# Nanobody swaps against Halomonas glutaredoxin 1

Target, glutaredoxin 1 from Halomonas: MLLAKASQLRHNGRNFLLKAYYFKGALPMFVVIFGRMSCPFCVRAKQLADHLESTGKIEGYRYVDMPTEGVTKEDIAKTAGKPIHTVPQIFVDQQHIGGFTEFDHYVRNKQLLAS

Starting nanobody (VHH), numbered sequentially along the chain: QVQLVESGGGSVQAGGSLRLSCAASGNTSSISNFGWFRQAPGKEREGVAALDVRFRLAYYADSVKGRFTVSLDNAKNTVYLQMNSLKPEDTALYYCAARTGRAPLGSLEAEKYDYWGQGTQVTVSA

Modelled complex:
């Protein structure tokens, strides 16, 4: 992910802006996790997001403890646009990703884990 | 006391893009939700997009999903509506709205909002 690919910028300044925009878009990422701390997958999701934040891979995250915040699965379903039956439920940059398995897959597909 | 000022409206051809801005002032730290609404001539006002500030989550009307994006610049207390792939049916007066206190996720109901801007006109020609 080097700006050396931007060497094609002299061909098209739009290509440089697109590359810079894409690079910035990959960095400023915000994660929202709805769950309960009594739920093991919720804990794992929080730990993954915390790791990503600590290594600078995401802008930040918010863990929403549903009982404390008064958030129901119905509330989440309205936001996600589909029925919600399990926790955790994870959103990345306002996009519903799914549960922990989907979040882990998303993170790996974006290559956000430190080697 | 919250004041909202919209800007960025105008005329574009179908397929074009516009970015609306809504600058908030006053007691902005109390704002829990922002909303964008629109009203076309002869139609009822409808919710377009909403943003829950606490959770940084957005909700969109089906008619604009995939084309419109709401975002917030906390440093400037400004919410944006990026409108892409505009269609003639998007022609309307667009309003920014804000709610203080706790609010449900993804609300596009106008009666939930306490503060309103004066509106900015968006006109999309065929």
């Amino acid at each position: 992910m080097l700006l050396a690919k931007a060497s094609q910028l002299r061909h098209n300044g739009r290509n440089f802006l697109l590359k810079a925009y894409y690079f910035k878009g990959a960095l400023p990422m915000f994660v929202v996790i709805f769950g309960r701390m009594s739920c093991p997958f919720c804990v794992r999701a929080k730990q993954l997001a915390d790791h990503l934040e600590s290594t600078g891979k995401i802008e930040g995250y918010r863990y929403v403890d549903m009982p404390t915040e008064g958030v129901t699965k119905e509330d989440i379903a309205k936001t996600a646009g589909k029925p919600i039956h399990t926790v955790p439920q994870i959103f990345v940059d306002q996009q519903h990703i799914g549960g922990f398995t989907e979040f882990d897959h998303y993170v790996r597909n974006k290559q956000l884990l430190a080697s | 006391q919250v004041q909202l000022v919209e800007s960025g409206g105008g005329s574009v051809q179908a397929g074009g893009s516009l970015r609306l801005s809504c600058a908030a002032s006053g007691n902005t730290s109390s704002i829990s939700n922002f909303g964008w609404f629109r009203q076309a001539p002869g139609k009822e006002r409808e919710g377009v997009a909403a943003l829950d500030v606490r959770f940084r989550l957005a909700y969109y009307a089906d008619s604009v999903k995939g084309r419109f994006t709401v975002s917030l610049d906390n440093a400037k207390n400004t919410v944006y509506l990026q409108m892409n792939s505009l269609k003639p049916e998007d022609t309307a007066l667009y309003y920014c709205a804000a709610r203080t206190g706790r609010a449900p996720l993804g609300s596009l109901e106008a009666e939930k909002y306490d503060y309103w801007g004066q509106g900015t006109q968006v006109t999309v020609s065929a």

All structures and binding outcomes here are computed predictions, not measurements.

Mutant 1. With p.Arg102Met and p.Leu105Tyr in CDR3, the binder is predicted to bind less avidly than the starting design, which serves as the reference until bettered. Binder Leu105 rests against target Phe34 and Asp75, while Arg102 only grazes target Glu69. The mutant has no reliable pose. A bulkier ring may fit poorly where leucine sits, but the swaps cannot be judged separately, and neither is kept.

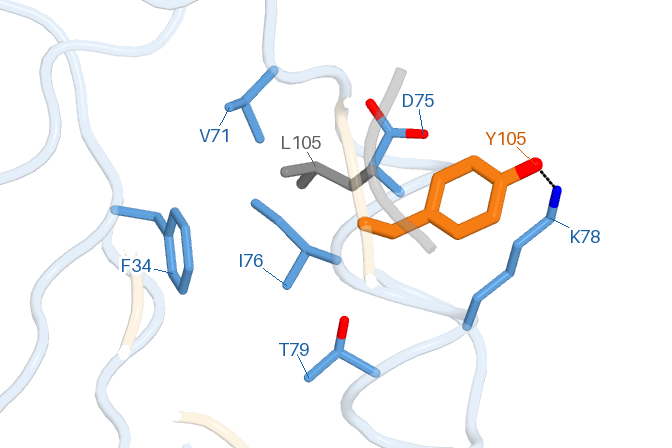
Close-up of p.Leu105Tyr, with the old side chain gray, the new one orange, and target residues, including Phe34, Val71 and Asp75, blue. Only one of the repeated predictions is pictured each time, with dashes for its possible hydrogen bonds; the description keeps to bonds found in a majority of the models.

Mutant 2. The p.Leu57Asn mutant is expected to bind less avidly than the reference. Leu57, in the binder's CDR2, lies against target Phe34, Thr79 and Phe91. The mutant cannot be placed with confidence, but a polar amide is plausibly a poor partner for those aromatic rings. Leucine stays.

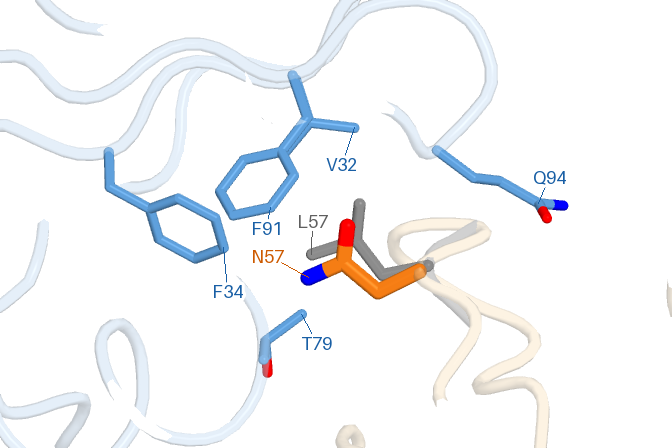
The p.Leu57Asn swap laid onto the reference pose, with target Val32, Phe34, Thr79, Phe91 and Gln94.

Mutant 3. Predicted affinity for p.Leu51Pro: compromised. Binder Leu51, in CDR2, merely brushes target Gln94, so direct contact explains little, and the mutant's pose is uncertain. Proline restricts the backbone and lacks an amide hydrogen, which could distort the start of the loop. The swap is dropped.

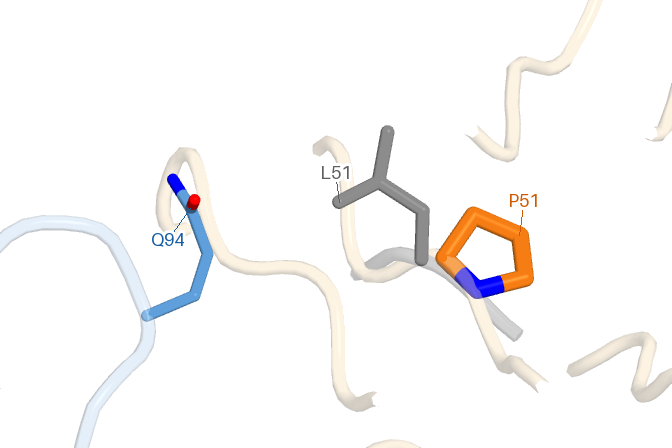
The p.Leu51Pro swap with target Gln94.

Mutant 4. The variant with p.Asp52Glu and p.Phe55Ile comes down to this: it is predicted to bind better. In CDR2, binder Phe55 touches target Phe34, Arg62, Val64 and Val71, whereas Ile55 touches target Val32 and Arg62. Neither acid at binder position 52 makes a lasting contact. An aliphatic chain may suit this largely nonpolar patch better than a rigid ring, though neither swap is tested alone. This mutant becomes the reference.

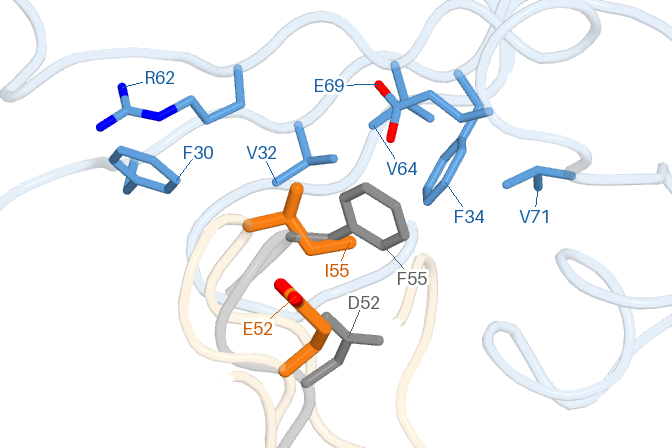
The p.Phe55Ile and p.Asp52Glu swaps, with target residues including Val32, Phe34, Arg62, Val64 and Val71.

Mutant 5. What p.Arg56Gly and p.Pro104Gly produce is much weaker predicted binding. Binder Arg56 (CDR2) leans on target Phe30 and forms a salt bridge with Glu59, and binder Pro104 (CDR3) meets target Val71. No dependable pose emerges. The glycines remove those side chains and may also loosen both loops, so the cost could arise at either site. The reference stands.

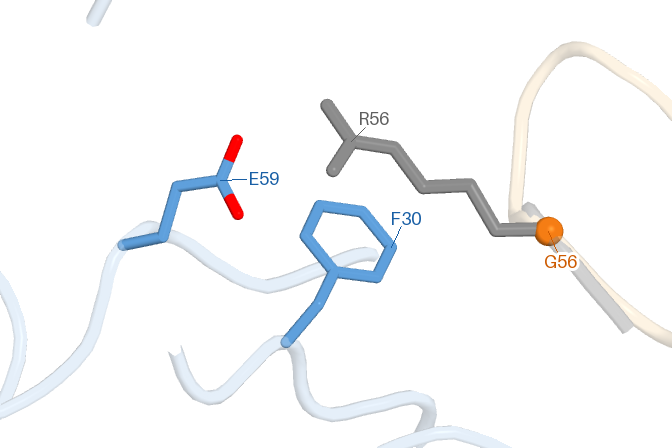
The p.Arg56Gly swap laid onto the reference pose, with target Phe30 and Glu59.

Mutant 6. The binder takes p.Ala58Thr, and computed affinity falls sharply relative to the reference. Binder Ala58, in CDR2, hardly reaches target Gln94, and the mutant's placement is unresolved, so contacts do not explain the loss. There may be too little room for a branched side chain. Alanine is retained.

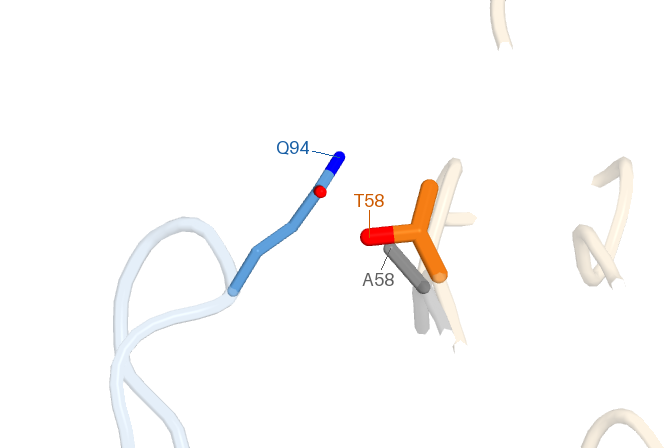
The p.Ala58Thr swap with target Gln94.

Mutant 7. With p.Thr28Val and p.Ile55Phe, the binder is predicted to bind far less avidly. Binder Thr28, in CDR1, has no persistent target contact, while Ile55 sits against target Val32 and Arg62. The mutant yields no trustworthy pose. The returning phenylalanine is the likelier cause, in line with mutant 4, but an indirect effect of Val28 remains possible. Both swaps are discarded.

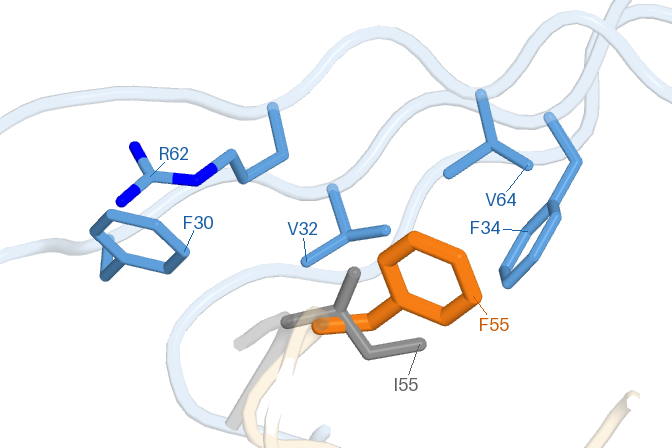
The p.Ile55Phe swap with target Phe30, Val32, Phe34, Arg62 and Val64.

Mutant 8. The mutant carrying p.Tyr59Ile and p.Gly106Phe is expected to bind far more avidly than the reference. In CDR2, binder Ile59 keeps tyrosine's contact with target Thr79 and adds Lys78. In CDR3, Phe106 reaches target Thr79, where glycine has no stable partner. Binder Ala58 also gains a backbone hydrogen bond to that threonine. Together the swaps appear to seat both loops more snugly on this target helix, and the mutant becomes the reference.

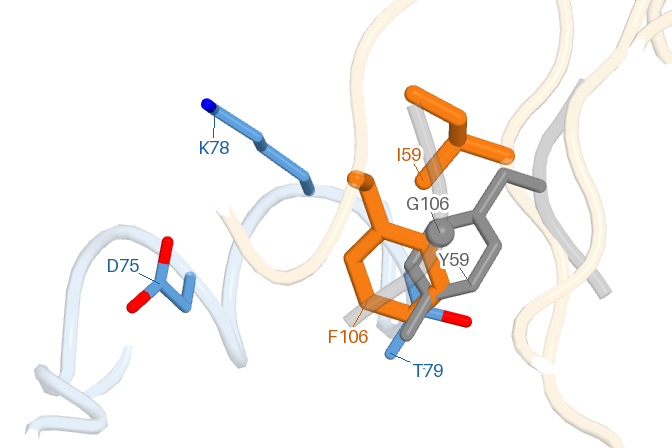
The p.Tyr59Ile and p.Gly106Phe swaps with target Asp75, Lys78 and Thr79.

Mutant 9. Predicted affinity for p.Ile55Leu with p.Phe106His: compromised. Binder Leu55 retains isoleucine's current partners, target Val32 and Phe34, and adds Arg62 and Val64. Binder His106 still meets target Thr79, as Leu57 now does. However, binder Ala58 loses its hydrogen bond to that threonine, and Leu105 loses touch with target Val71. The smaller, more polar histidine may support this region less well, though this pair alone cannot assign the loss. The reference is unchanged.

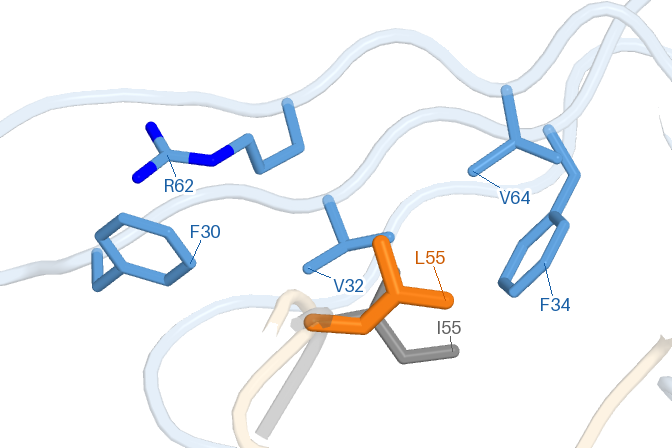
The p.Ile55Leu swap with target Phe30, Val32, Phe34, Arg62 and Val64.

Mutant 10. For the variant with p.Ile59Val and p.Leu105Ile, the upshot is about the same predicted binding. Binder Val59 preserves the contacts with target Lys78 and Thr79, and Ile105 those with target Val71 and Asp75. Binder Phe106 additionally reaches target Asp75 and Lys78, and Ile55 reaches target Arg62, without evident benefit. These similar aliphatic side chains seem tolerated together, but are not carried forward.

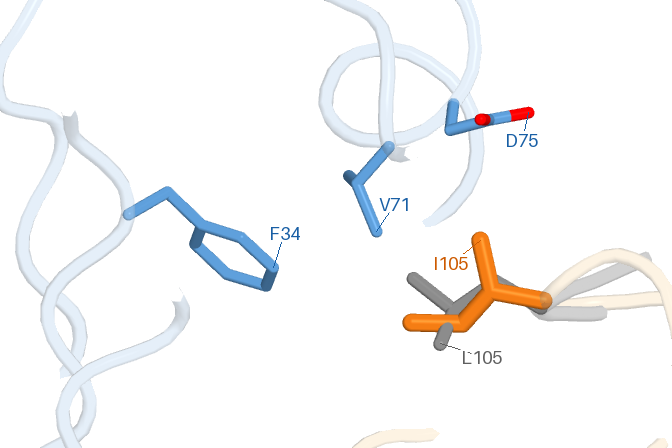
The p.Leu105Ile swap with target Phe34, Val71 and Asp75.

Mutant 11. What p.Ile59Leu produces is much weaker modelled binding. Binder Leu59 holds on to target Lys78 but loses Thr79, and a new contact between binder Ile55 and target Arg62 does not compensate. Isoleucine and valine branch at the beta carbon and leucine one atom farther out, so bulk near the backbone probably matters here. Isoleucine stays.

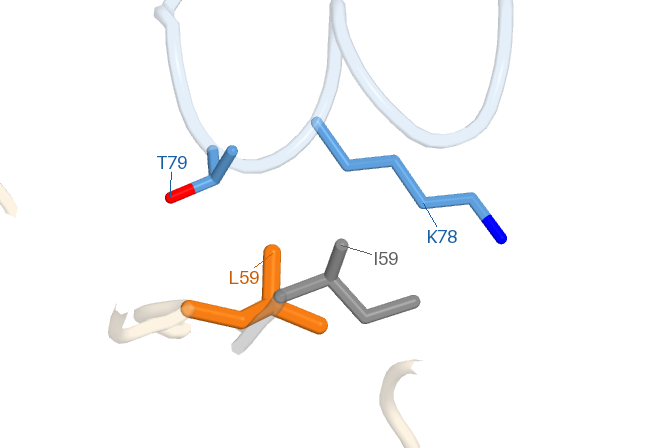
The p.Ile59Leu swap with target Lys78 and Thr79.

Mutant 12. The binder takes p.Leu51Val and p.Ile59Leu, and computed affinity drops far below that of the reference. Binder Leu59 again keeps target Lys78 while missing Thr79, and Val51 gives up a marginal contact with target Gln94. Since Leu59 alone brings a large loss, little can be concluded about Val51. Neither is adopted.

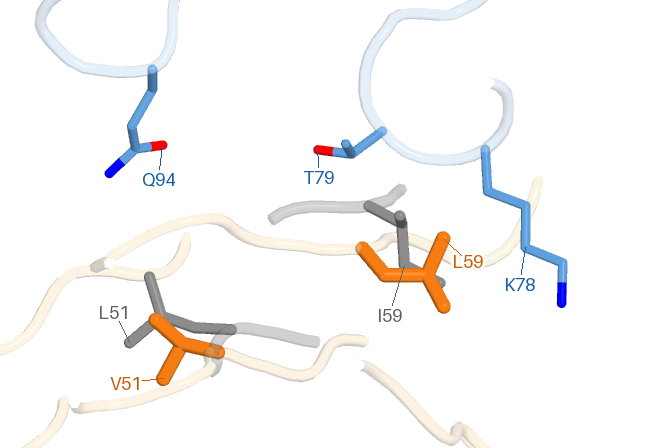
The p.Ile59Leu and p.Leu51Val swaps with target Lys78, Thr79 and Gln94.

Mutant 13. With p.Arg54Val and p.Arg56Asp in CDR2, the binder is predicted to bind far less avidly. Binder Arg54 forms a salt bridge with target Glu69, despite lying near the like-charged Arg62. Binder Arg56 pairs with target Glu59, rests on Phe30 and makes a backbone hydrogen bond to Gln94. The mutant has no convincing pose. Removing the salt bridges and putting an acid near target Glu59 plausibly outweighs any relief of repulsion. Both arginines remain.

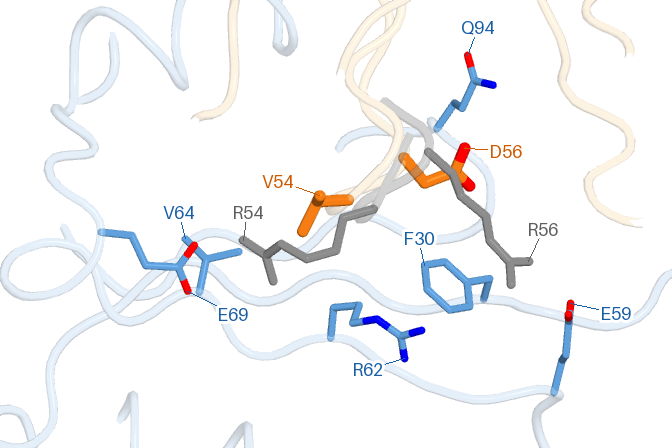
The p.Arg54Val and p.Arg56Asp swaps laid onto the reference pose, with target residues including Phe30, Glu59, Arg62 and Glu69.

Mutant 14. The p.Ile55Leu mutant is expected to bind more avidly than the reference. Binder Leu55 extends isoleucine's contacts with target Val32 and Phe34 to Arg62 and Val64, probably covering the strands more fully. Target Arg62 now lies near binder Arg56 instead of Arg54. Mutant 9 differs from this one only by His106, which points to histidine as the liability there. This mutant becomes the reference.

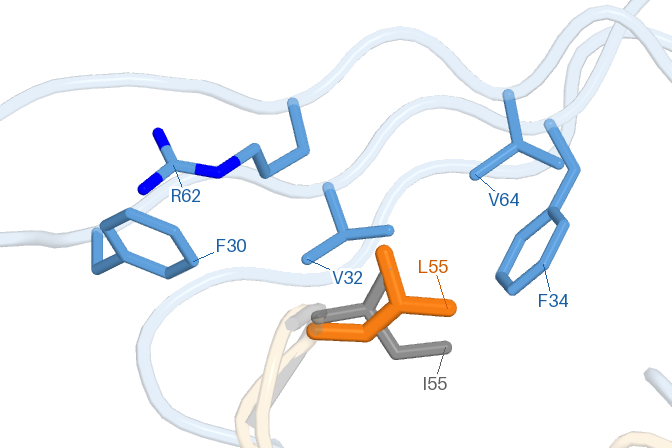
The p.Ile55Leu swap with target Phe30, Val32, Phe34, Arg62 and Val64.

Mutant 15. Predicted affinity for p.Leu57Ile with p.Ala58Asn: severely compromised. Binder Leu57 nestles among target Val32, Phe34, Phe91 and Gln94, whereas Ile57 meets only Phe34 and Thr79. Binder Asn58 skims target Gln94 and lacks alanine's backbone hydrogen bond to Thr79, and binder Leu105 loses target Val71. Either swap could be unseating CDR2, and both are dropped.

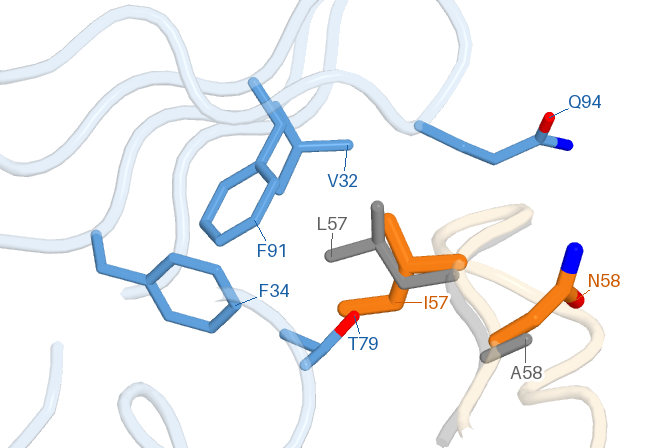
The p.Leu57Ile and p.Ala58Asn swaps with target Val32, Phe34, Thr79, Phe91 and Gln94.

Mutant 16. The variant with p.Leu57Pro and p.Leu105Met comes down to this: it is predicted to bind far worse. Binder Leu57 and Leu105 share target Phe34, with Leu105 also touching target Val71 and Asp75. The mutant cannot be positioned reliably. Proline may disrupt both the nonpolar packing and the CDR2 backbone, though methionine's part is unknown. The reference holds.

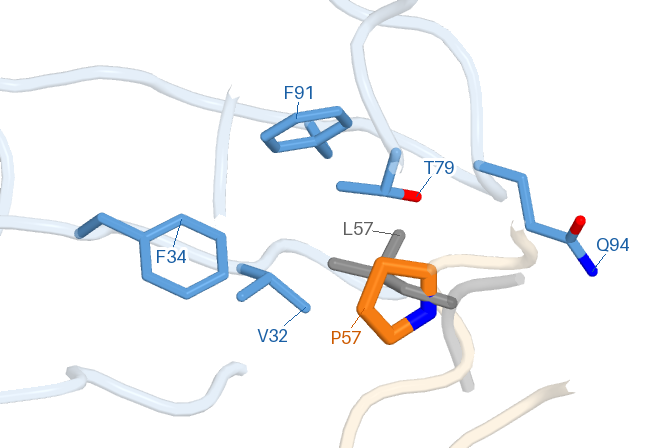
The p.Leu57Pro swap laid onto the reference pose, with target Val32, Phe34, Thr79, Phe91 and Gln94.

Mutant 17. What p.Arg56Glu produces is weaker predicted binding. The pose shifts, and binder Glu56 keeps the backbone hydrogen bond to target Gln94 but loses arginine's salt bridge with Glu59 and its contact with Phe30. Those interactions seem worth more than escaping the like charge of target Arg62. Arginine is kept.

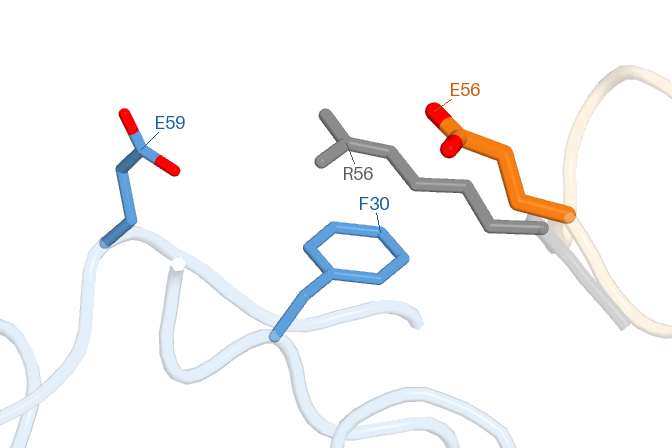
The p.Arg56Glu swap with target Phe30 and Glu59.

The best design overall is mutant 14: QVQLVESGGGSVQAGGSLRLSCAASGNTSSISNFGWFRQAPGKEREGVAALEVRLRLAIYADSVKGRFTVSLDNAKNTVYLQMNSLKPEDTALYYCAARTGRAPLFSLEAEKYDYWGQGTQVTVSA

It carries p.Asp52Glu, p.Phe55Leu, p.Tyr59Ile and p.Gly106Phe. Its interface is modelled with confidence, and it is predicted to bind far better than the starting design.

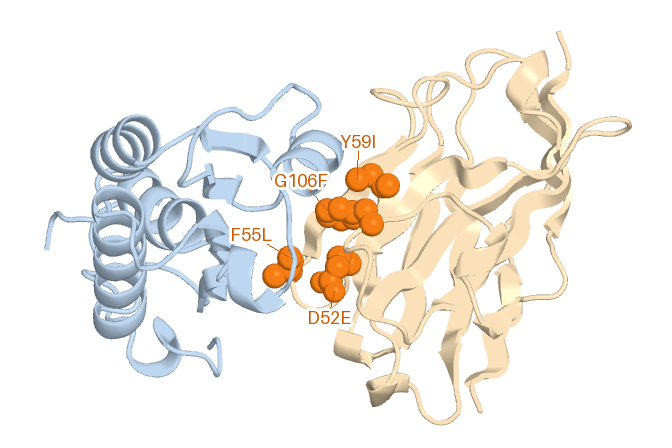
The whole final complex, with the target pale blue, the binder pale orange, and side chains that differ from the start as orange spheres.

The predictions favor a binder whose CDR2 lays aliphatic side chains on the target's strands, around Val32, Phe34, Val64 and Phe91. At binder position 55, leucine outperforms isoleucine, and phenylalanine looks poorer, though only in paired swaps. Leucine is also preferred at 57. Around this core, the models favor positive charge, with binder Arg56 facing target Glu59, and binder Arg54 and Arg102 facing target Glu69. Of these arginines, only Arg56 is tested alone.

Against the target helix bearing Lys78 and Thr79, the predictions favor a small alanine at binder position 58, a beta-branched residue at 59 and phenylalanine at 106. Binder Leu105 covers target Phe34, Val71 and Asp75, and isoleucine appears acceptable there alongside Val59.

The binder residues to avoid, on these predictions, are proline at 51, an acid at 56, asparagine at 57, threonine at 58, leucine at 59 and histidine at 106. Shape seems to count alongside hydrophobicity, since the same change from isoleucine to leucine raises predicted affinity at 55 and sharply lowers it at 59.